# Side-chain substitutions in a minibinder for a Paenibacillus protein

The target is a phage ABA sandwich domain-containing protein from Paenibacillus.

Target sequence: MVKDMTDQQLNRWLAEYMGYTISEYKNKWGWLMCPNGDNVHESLFPLDELWGFVPDYCTDPAASLEVQAAAVAENYEEYVYNLNGVIYKEYECMTFKVISAMLTATPRQRAEAAYMTLSIRE

Starting binder sequence: GYDGLRRILPPLEDEPLEYQIEYARREAEAERLPEEMYRLARENMRGGISEAQAEANRKRLEQLYKQLVQLDNETIRRRAAYERGQ

Co-folded model of the target and the binder:
């Protein structure tokens, strides 16, 4: 269940989907790499610290909008359906009240709905 | 962006002793540089230093990064040349 995922787990999954990768050096060190191929950070860090550099999709409003955009581009109907379920636990009819709640969704709610939308791709 | 550093490859066993010594020296430097870079990065992350010092650290990190790239490029070029002579 996505609700049982930690922010760290959800952020890592979404970052991997968005194209973040690790570039290893000497089995002990590495860089987190942006989707465009640039290093996220200049220094080498221990491998187990690298995923701490991904965007915080669960708390950062701007980052959460990036994964929302990706999910909407992939399948806007599924994203809207999933976001409805995240906000209300069960699907609510699409009233102005429901639409307003979607427009003011929290970063965590956006990230959860994006995960649900993007992870069902097989 | 840099596509990440390749692991420095061990020398072929039939290479001259001078090359093996130089490879060992390059390998030791390649092991030491990440530690220095990590120390500088952690200092900037902790804070409590002047902006001038933080900027000096960023410039030093950039220099160290270029040194790592140079070490990696030297190793790749030497291996490729040696393999062509096999």
């Amino acid at each position: 269940m996505v609700k049982d995922m930690t922010d760290q787990q959800l952020n890592r999954w979404l970052a991997e989907y968005m194209g973040y990768t690790i570039s290893e050096y000497k089995n002990k060190w590495g860089w987190l790499m942006c989707p465009n191929g640039d290093n996220v950070h200049e220094s080498l860090f221990p491998l187990d610290e690298l995923w701490g550099f991904v965007p915080d999709y669960c708390t950062d409003p701007a980052a959460s909008l990036e994964v929302q955009a990706a999910a909407v581009a992939e399948n806007y109907e599924e994203y809207v359906y999933n976001l409805n379920g995240v906000i209300y636990k069960e699907y609510e009819c699409m009233t102005f009240k429901v639409i307003s709640a979607m427009l003011t969704a929290t970063p965590r709610q956006r990230a959860e709905a994006a995960y649900m939308t993007l992870s069902i791709r097989e | 962006g840099y596509d990440g550093l390749r692991r420095i490859l061990p020398p072929l066993e039939d290479e001259p002793l001078e090359y093996q010594i130089e490879y060992a020296r390059r390998e030791a430097e390649a092991e030491r540089l990440p530690e220095e870079m990590y120390r500088l990065a952690r200092e900037n992350m902790r804070g409590g230093i002047s902006e001038a010092q933080a900027e000096a650290n960023r410039k030093r990190l950039e220099q160290l990064y270029k040194q790592l790239v140079q070490l990696d490029n030297e190793t790749i070029r030497r291996r490729a040349a040696y393999e062509r002579g096999q």

All structures and outcomes described here are computed predictions, and none has been measured experimentally.

## The first helix and the target's aromatic surface

The substitution E to K at binder position 35 is predicted to reduce affinity relative to the baseline, the best design so far and the parent of each variant. Both side chains pack against target W29, so packing does not explain the difference. Target K28 lies nearby and may repel the new positive charge.

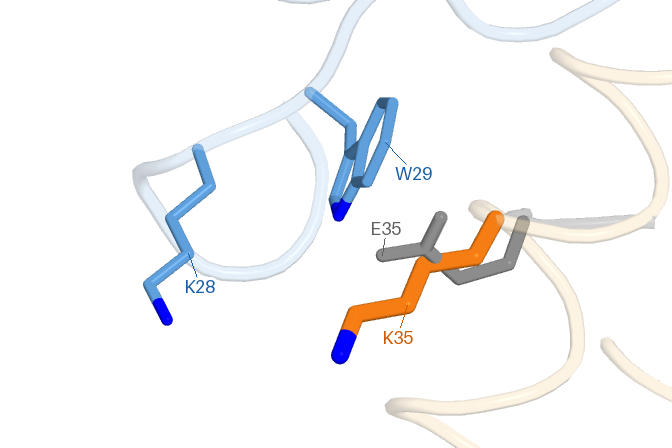
E to K at position 35 is shown near target K28 and W29, with the old side chain gray, the new one orange and target residues blue. In every panel, a dashed line is a polar contact in that particular model; the text goes by what most predictions agree on, which may be fewer bonds.

Our calculations indicate that M to L at position 37 disfavors complex formation. M37 packs against target S43 and makes a backbone hydrogen bond to it. Leucine keeps neither interaction and only grazes target L44, although binder Y2 gains packing on target E42. The flexible, unbranched methionine probably fits this site better.

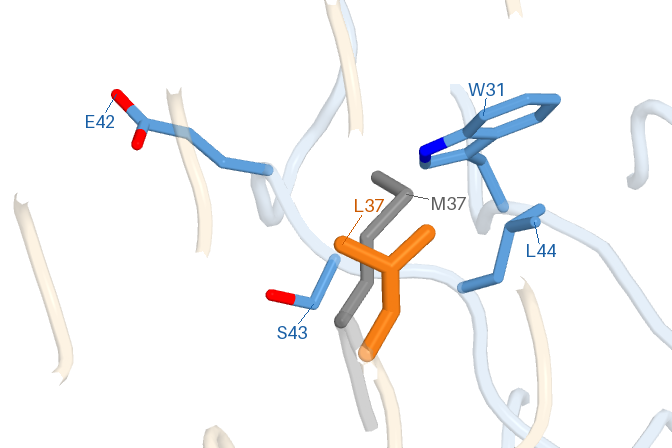
M to L at position 37 is shown with target W31, E42, S43 and L44.

With R to E at position 6 and M to F at position 37, the interface is predicted to become much weaker. In the baseline, R6 only brushes target Y25, while M37 engages target S43. The variant cannot be placed reliably on the target. A rigid ring may fit poorly where methionine sat, but the charge reversal could also contribute.

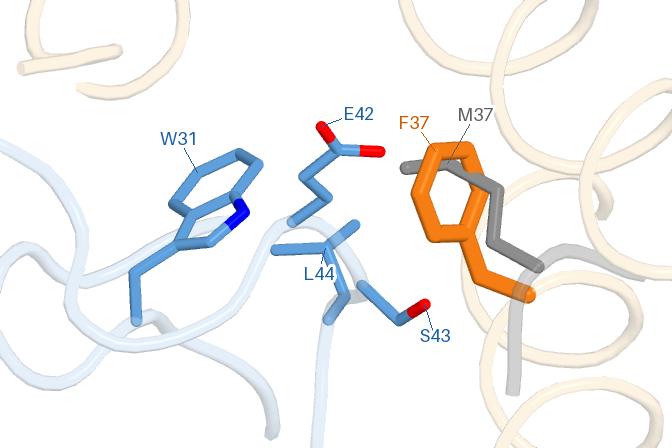
M to F at position 37 is shown with target W31, E42, S43 and L44.

The variant with A to M at position 41 is expected to be a far weaker binder than the baseline. A41 packs against target F45, whereas the methionine variant has no dependable bound structure. Alanine's methyl group probably fills the available space, so a longer side chain would hold the helix away from the target.

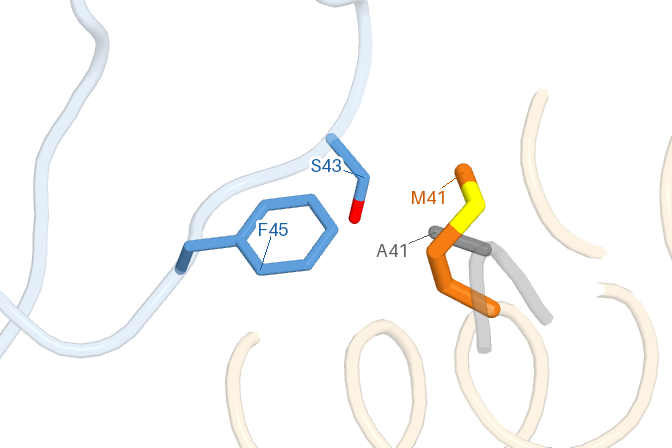
A to M at position 41 is shown with target S43 and F45.

For A to W at position 30, the predicted binding advantage goes to the baseline. Alanine lightly touches target Y25 and K26, and the tryptophan variant makes a backbone hydrogen bond to Y25. The new bond does not explain the decline, though the bulky ring may be hard to accommodate.

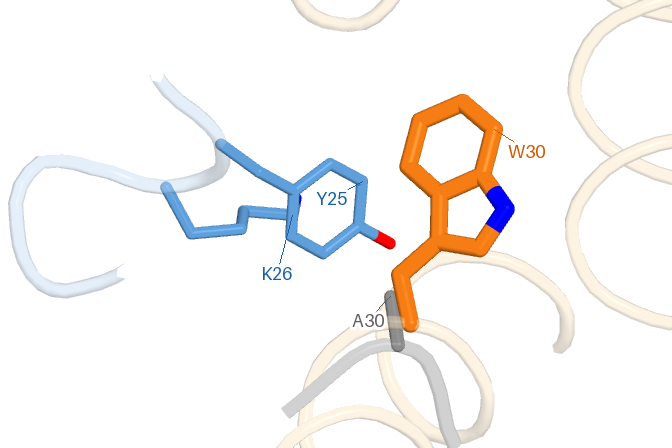
A to W at position 30 is shown with target Y25 and K26.

Replacing R with E at position 25 gives stronger predicted binding, and this variant becomes the baseline. Neither side chain makes a persistent contact with the target. Elsewhere, binder Y2 gains packing on target E42, while binder M37 loses its packing on target S43. These mixed changes offer no clear explanation, so the effect may be indirect.

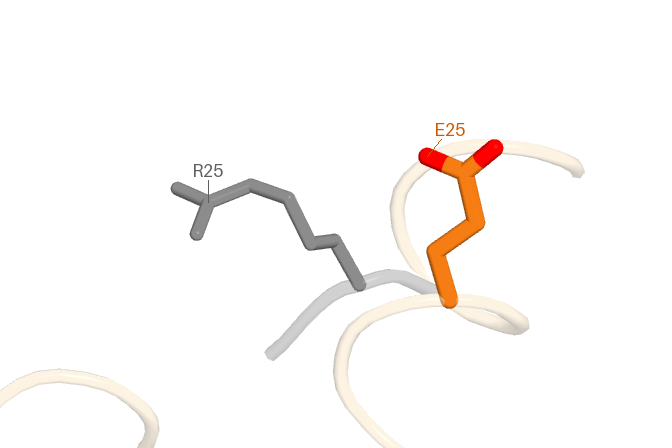
R to E at position 25 is shown, with no target residue close enough to be drawn.

## The N-terminal loop and the region around target K26

The combination of Y to L at position 2 and E to L at position 27 is predicted to reduce affinity. Y2 packs against target W31 and E42, and E27 forms a salt bridge with target K26. Neither leucine maintains a target contact, and binder L5 also loses its packing on W31. The lost packing, the lost charge pair or both could be responsible.

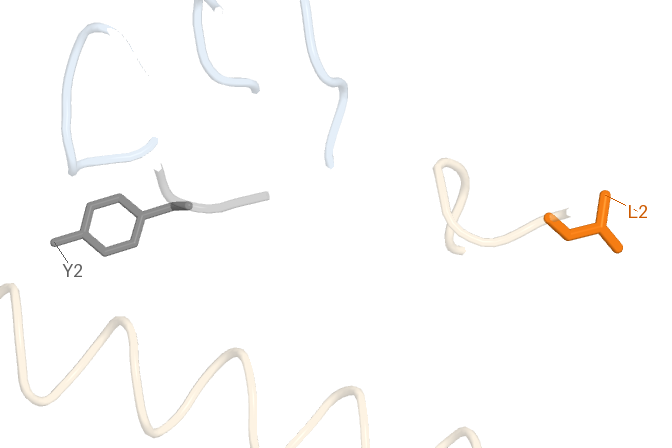
Y to L at position 2 is shown with the old binder superimposed on the new pose and no target residue close enough to be drawn.

Calculations indicate that R to D at position 6 with E to F at position 27 strongly disfavors complex formation. The light touch of R6 on target Y25 disappears, and phenylalanine merely skims target K26 in place of the salt bridge. The binder shifts on the target: its M37 regains packing on target S43, but its Y2 loses target E42 and its L5 loses target W31. This rearrangement cannot be assigned to either substitution alone.

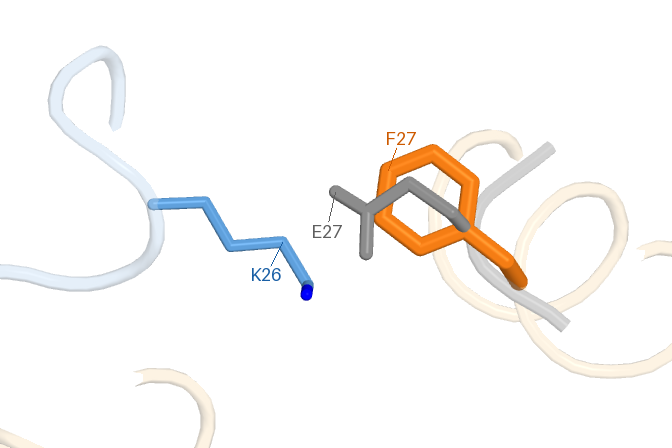
E to F at position 27 is shown with target K26.

## The second helix and its neighbors

With A to R at position 54 and L to I at position 61, the modelled interface becomes stronger, and both substitutions enter the baseline. Position 54 has no lasting target contact before or after. L61 hardly reaches target S43, whereas I61 packs against it, although binder M45 loses packing on target F53. Isoleucine's branch near the backbone may suit this surface, but its contribution is not isolated.

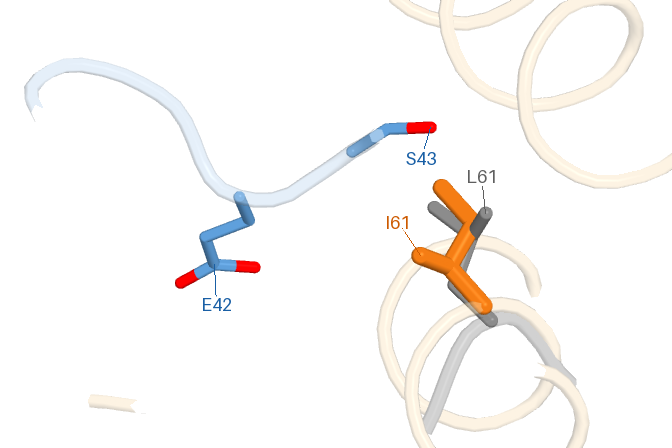
L to I at position 61 is shown with target E42 and S43.

The variant with R to D at position 7 and Y to V at position 65 is predicted to bind more strongly and becomes the baseline. R7 has no regular partner, but D7 hydrogen bonds to the backbone of target K26. Valine preserves the packing that Y65 makes on target W31, so that contact does not require a ring. Binder M37 also regains packing on target S43, while binder E62 comes close to the like-charged target E42. The new bond and packing may outweigh that repulsion.

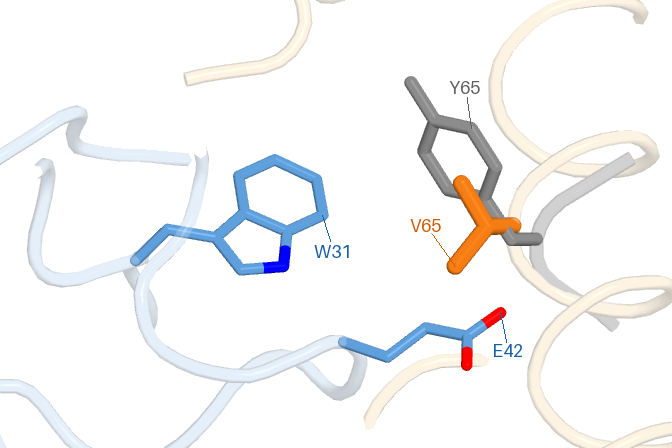
Y to V at position 65 is shown with target W31 and E42.

For E to D at position 35 with L to R at position 68, predicted binding favors the baseline by a wide margin. E35 packs against target W29 and L68 against target Y25, but the variant yields no reliable complex. Shortening the acid could cost packing, while arginine brings a long, charged side chain to a hydrophobic contact. This pair alone cannot distinguish the two explanations.

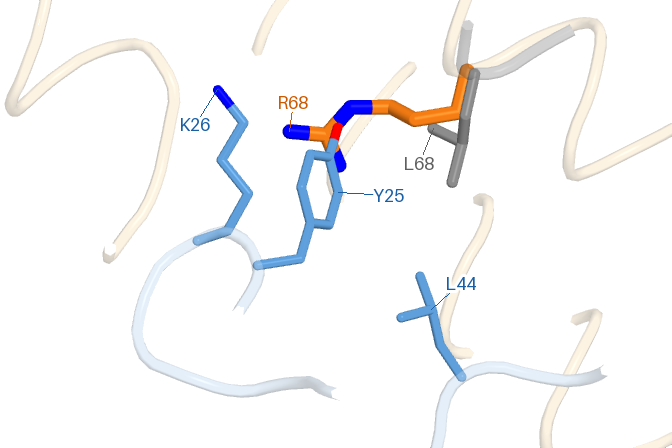
L to R at position 68 is shown with target Y25, K26 and L44, with the variant superimposed on the earlier design's pose.

Changing Y to H at position 2 and I to N at position 61 gives weaker predicted binding. Y2 packs against target W31 and N39, and histidine retains only the W31 contact. Asparagine exchanges isoleucine's packing on target E42 and S43 for a hydrogen bond to S43. Binder G1 gains a backbone hydrogen bond to N39, but binder V65 loses its packing on W31. The new polar bonds apparently fail to repay the lost packing.

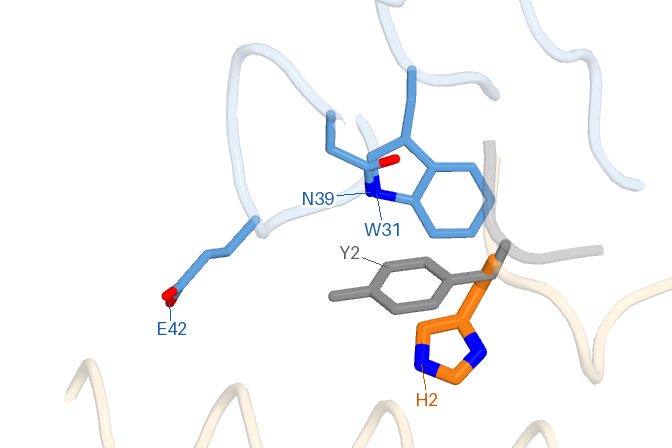
Y to H at position 2 is shown with target W31, N39 and E42.

The pair Y to Q at position 2 and D to E at position 72 is predicted to be about neutral for affinity, so the baseline stands. Glutamine gives up tyrosine's packing on target W31 and N39. Meanwhile E72, longer than the aspartate that had no steady partner, packs against target Y25 and hydrogen bonds to it. Binder E62 also ceases to crowd target E42. Gains and losses may cancel here.

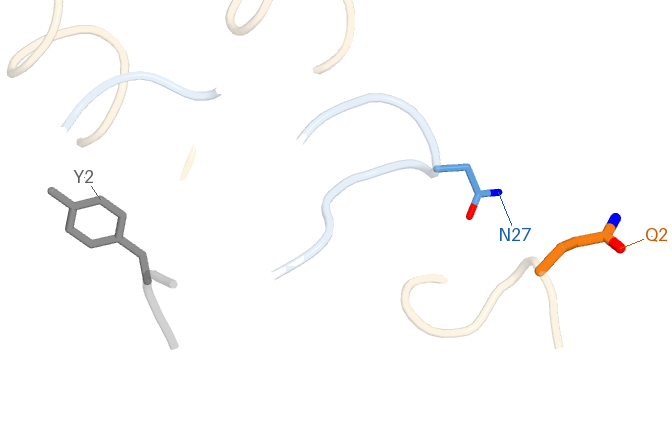
Y to Q at position 2 is shown with target N27, with the old binder superimposed on the new pose.

## The contacts around target W29

Our calculations indicate that E to Q at position 35 is roughly neutral toward complex formation, and it is not retained. Glutamine has nearly the same shape as glutamate and still packs against target W29. Binder E31 gains a salt bridge with target K28, which may compensate for the removed charge.

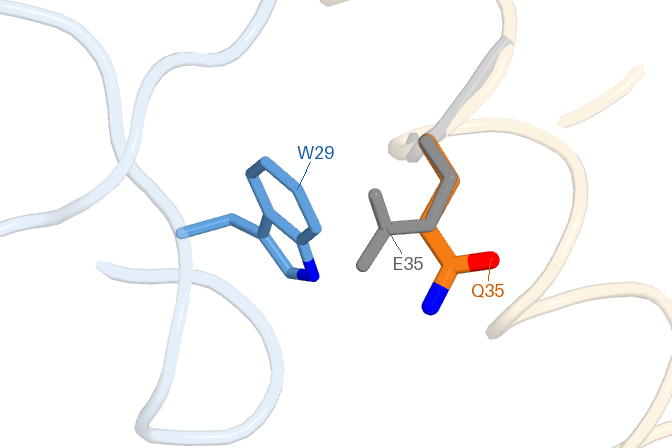
E to Q at position 35 is shown with target W29.

With E to D at position 35 alone, the modelled interface becomes neither appreciably stronger nor weaker, and E35 stays. The shorter acid still packs against target W29. Because this substitution is tolerated on the same baseline, the earlier large loss points to L to R at position 68, alone or in combination with it.

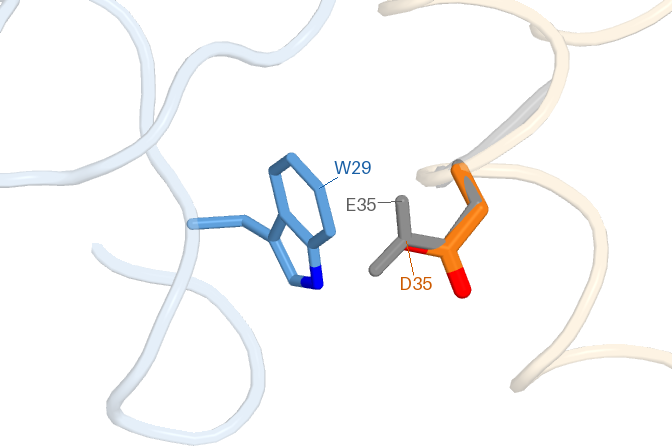
E to D at position 35 is shown with target W29.

The variant with M to K at position 37 and Y to M at position 38 is expected to bind far more weakly. M37 packs against target S43 and L44 and makes a backbone hydrogen bond to S43. Y38 packs against target W29, F45, P46 and E49 and hydrogen bonds to E49. No trustworthy complex emerges for the variant. Adding a charge at one site and removing a ring and hydroxyl at the next probably disrupts the center of the interface.

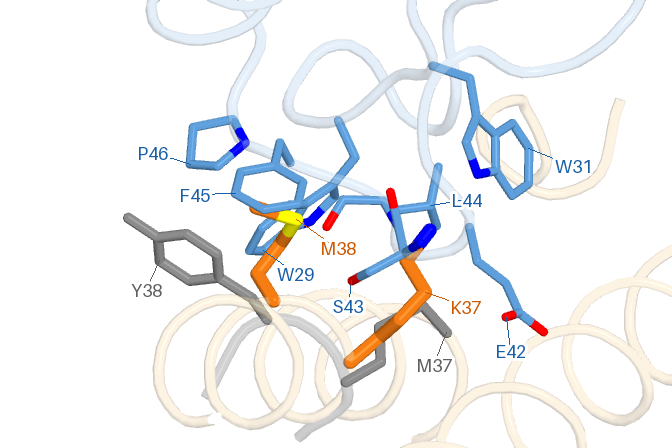
Y to M at position 38 and M to K at position 37 are shown with target W29, W31, E42, S43, L44, F45 and P46, with the variant superimposed on the earlier design's pose.

## The contacts around target Y25 and S43

For L to I at position 5, predicted binding is effectively a tie, and leucine stays. L5 packs against target Y25 and W31, whereas isoleucine packs against target E24 and Y25. Moving the branch changes the partners with little apparent net cost.

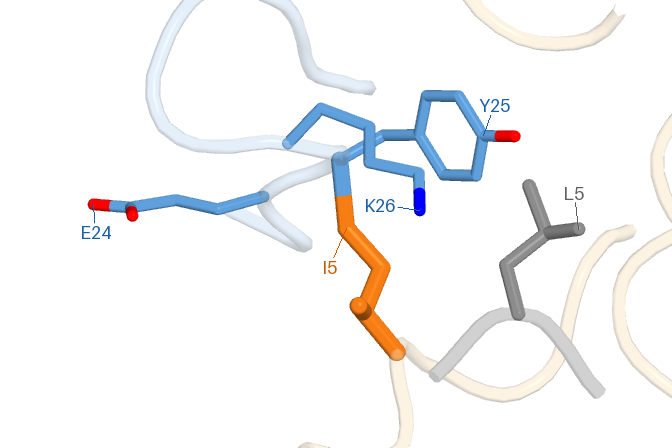
L to I at position 5 is shown with target E24, Y25 and K26, with the old binder superimposed on the new pose.

Replacing I with V at position 61 gives about equivalent predicted binding, leaving the baseline unchanged. Both residues pack against target E42 and S43. They share a branch next to the backbone, which may matter more here than isoleucine's extra carbon.

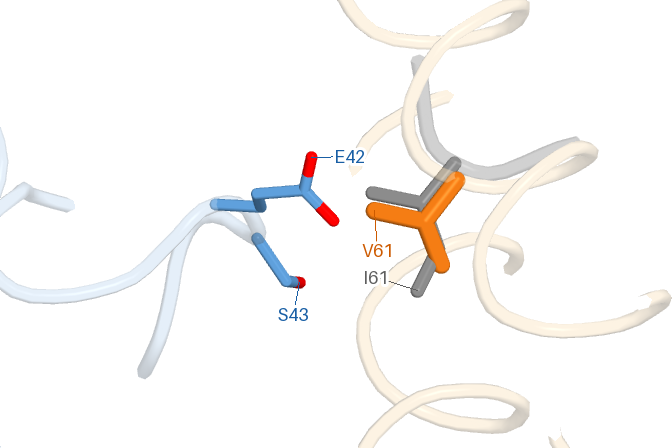
I to V at position 61 is shown with target E42 and S43.

The combination of R to Y at position 26 and E to A at position 55 is predicted to enhance affinity and is carried forward. Binder R26 has no stable target contact, but tyrosine hydrogen bonds to target K26, while binder E27 loses its salt bridge to that lysine. Position 55 makes no sustained target contact in either form. Removing a positive charge near the lysine and supplying a hydrogen bond may help, although the alanine could contribute indirectly.

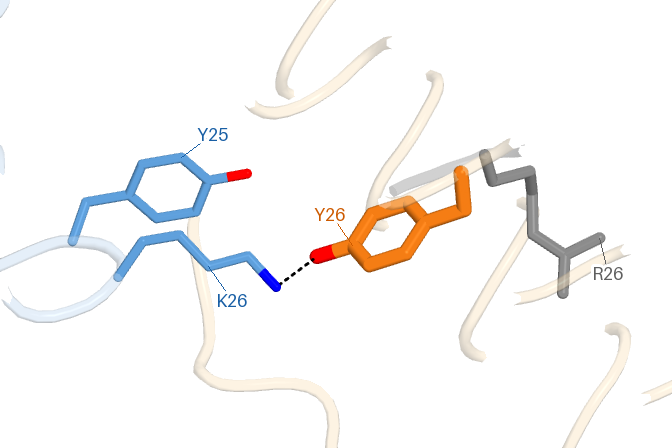
R to Y at position 26 is shown with target Y25 and K26.

## The complete interface

This last variant is the best overall, with a confidently modelled interface and far stronger predicted binding than the starting design. It carries R to D at position 7, R to E at 25, R to Y at 26, A to R at 54, E to A at 55, L to I at 61 and Y to V at 65.

Final binder sequence: GYDGLRDILPPLEDEPLEYQIEYAEYEAEAERLPEEMYRLARENMRGGISEAQRAANRKRIEQLVKQLVQLDNETIRRRAAYERGQ

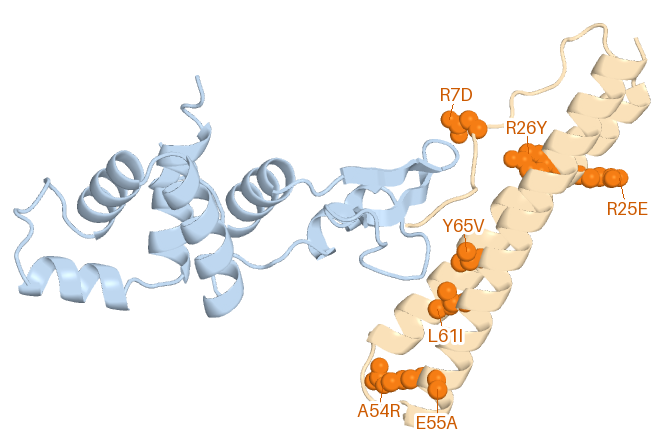
The whole final complex is shown with the target pale blue, the binder pale orange and side chains that differ from the start as orange spheres.

The predictions favor a close-fitting, largely nonpolar face on the binder's first helix. P34 rests against target Y25, W29 and L44, and flexible M37 meets target S43 and L44. Y38 provides a ring for target W29, F45 and P46 and a hydrogen bond to target E49. Small A41 packs against target F45 alongside binder M45. Position 35 tolerates E, D or Q against target W29, and in the final model its glutamate also pairs with target K28.

Around this center, the models favor I or V at binder position 61 against target E42 and S43, with V65 on target W31 and L68 on target Y25. In the binder's loop, Y2 packs against target W31 and M33, and position 5 accepts L or I. Target K26 appears to suit a polar partner, such as binder E27 or Y26.

The predictions argue against lysine at binder position 35, leucine at 37, tryptophan at 30 and especially methionine at 41. Paired substitutions also suggest avoiding arginine at 68, disturbing M37 and Y38 together, or trading established packing for new hydrogen bonds.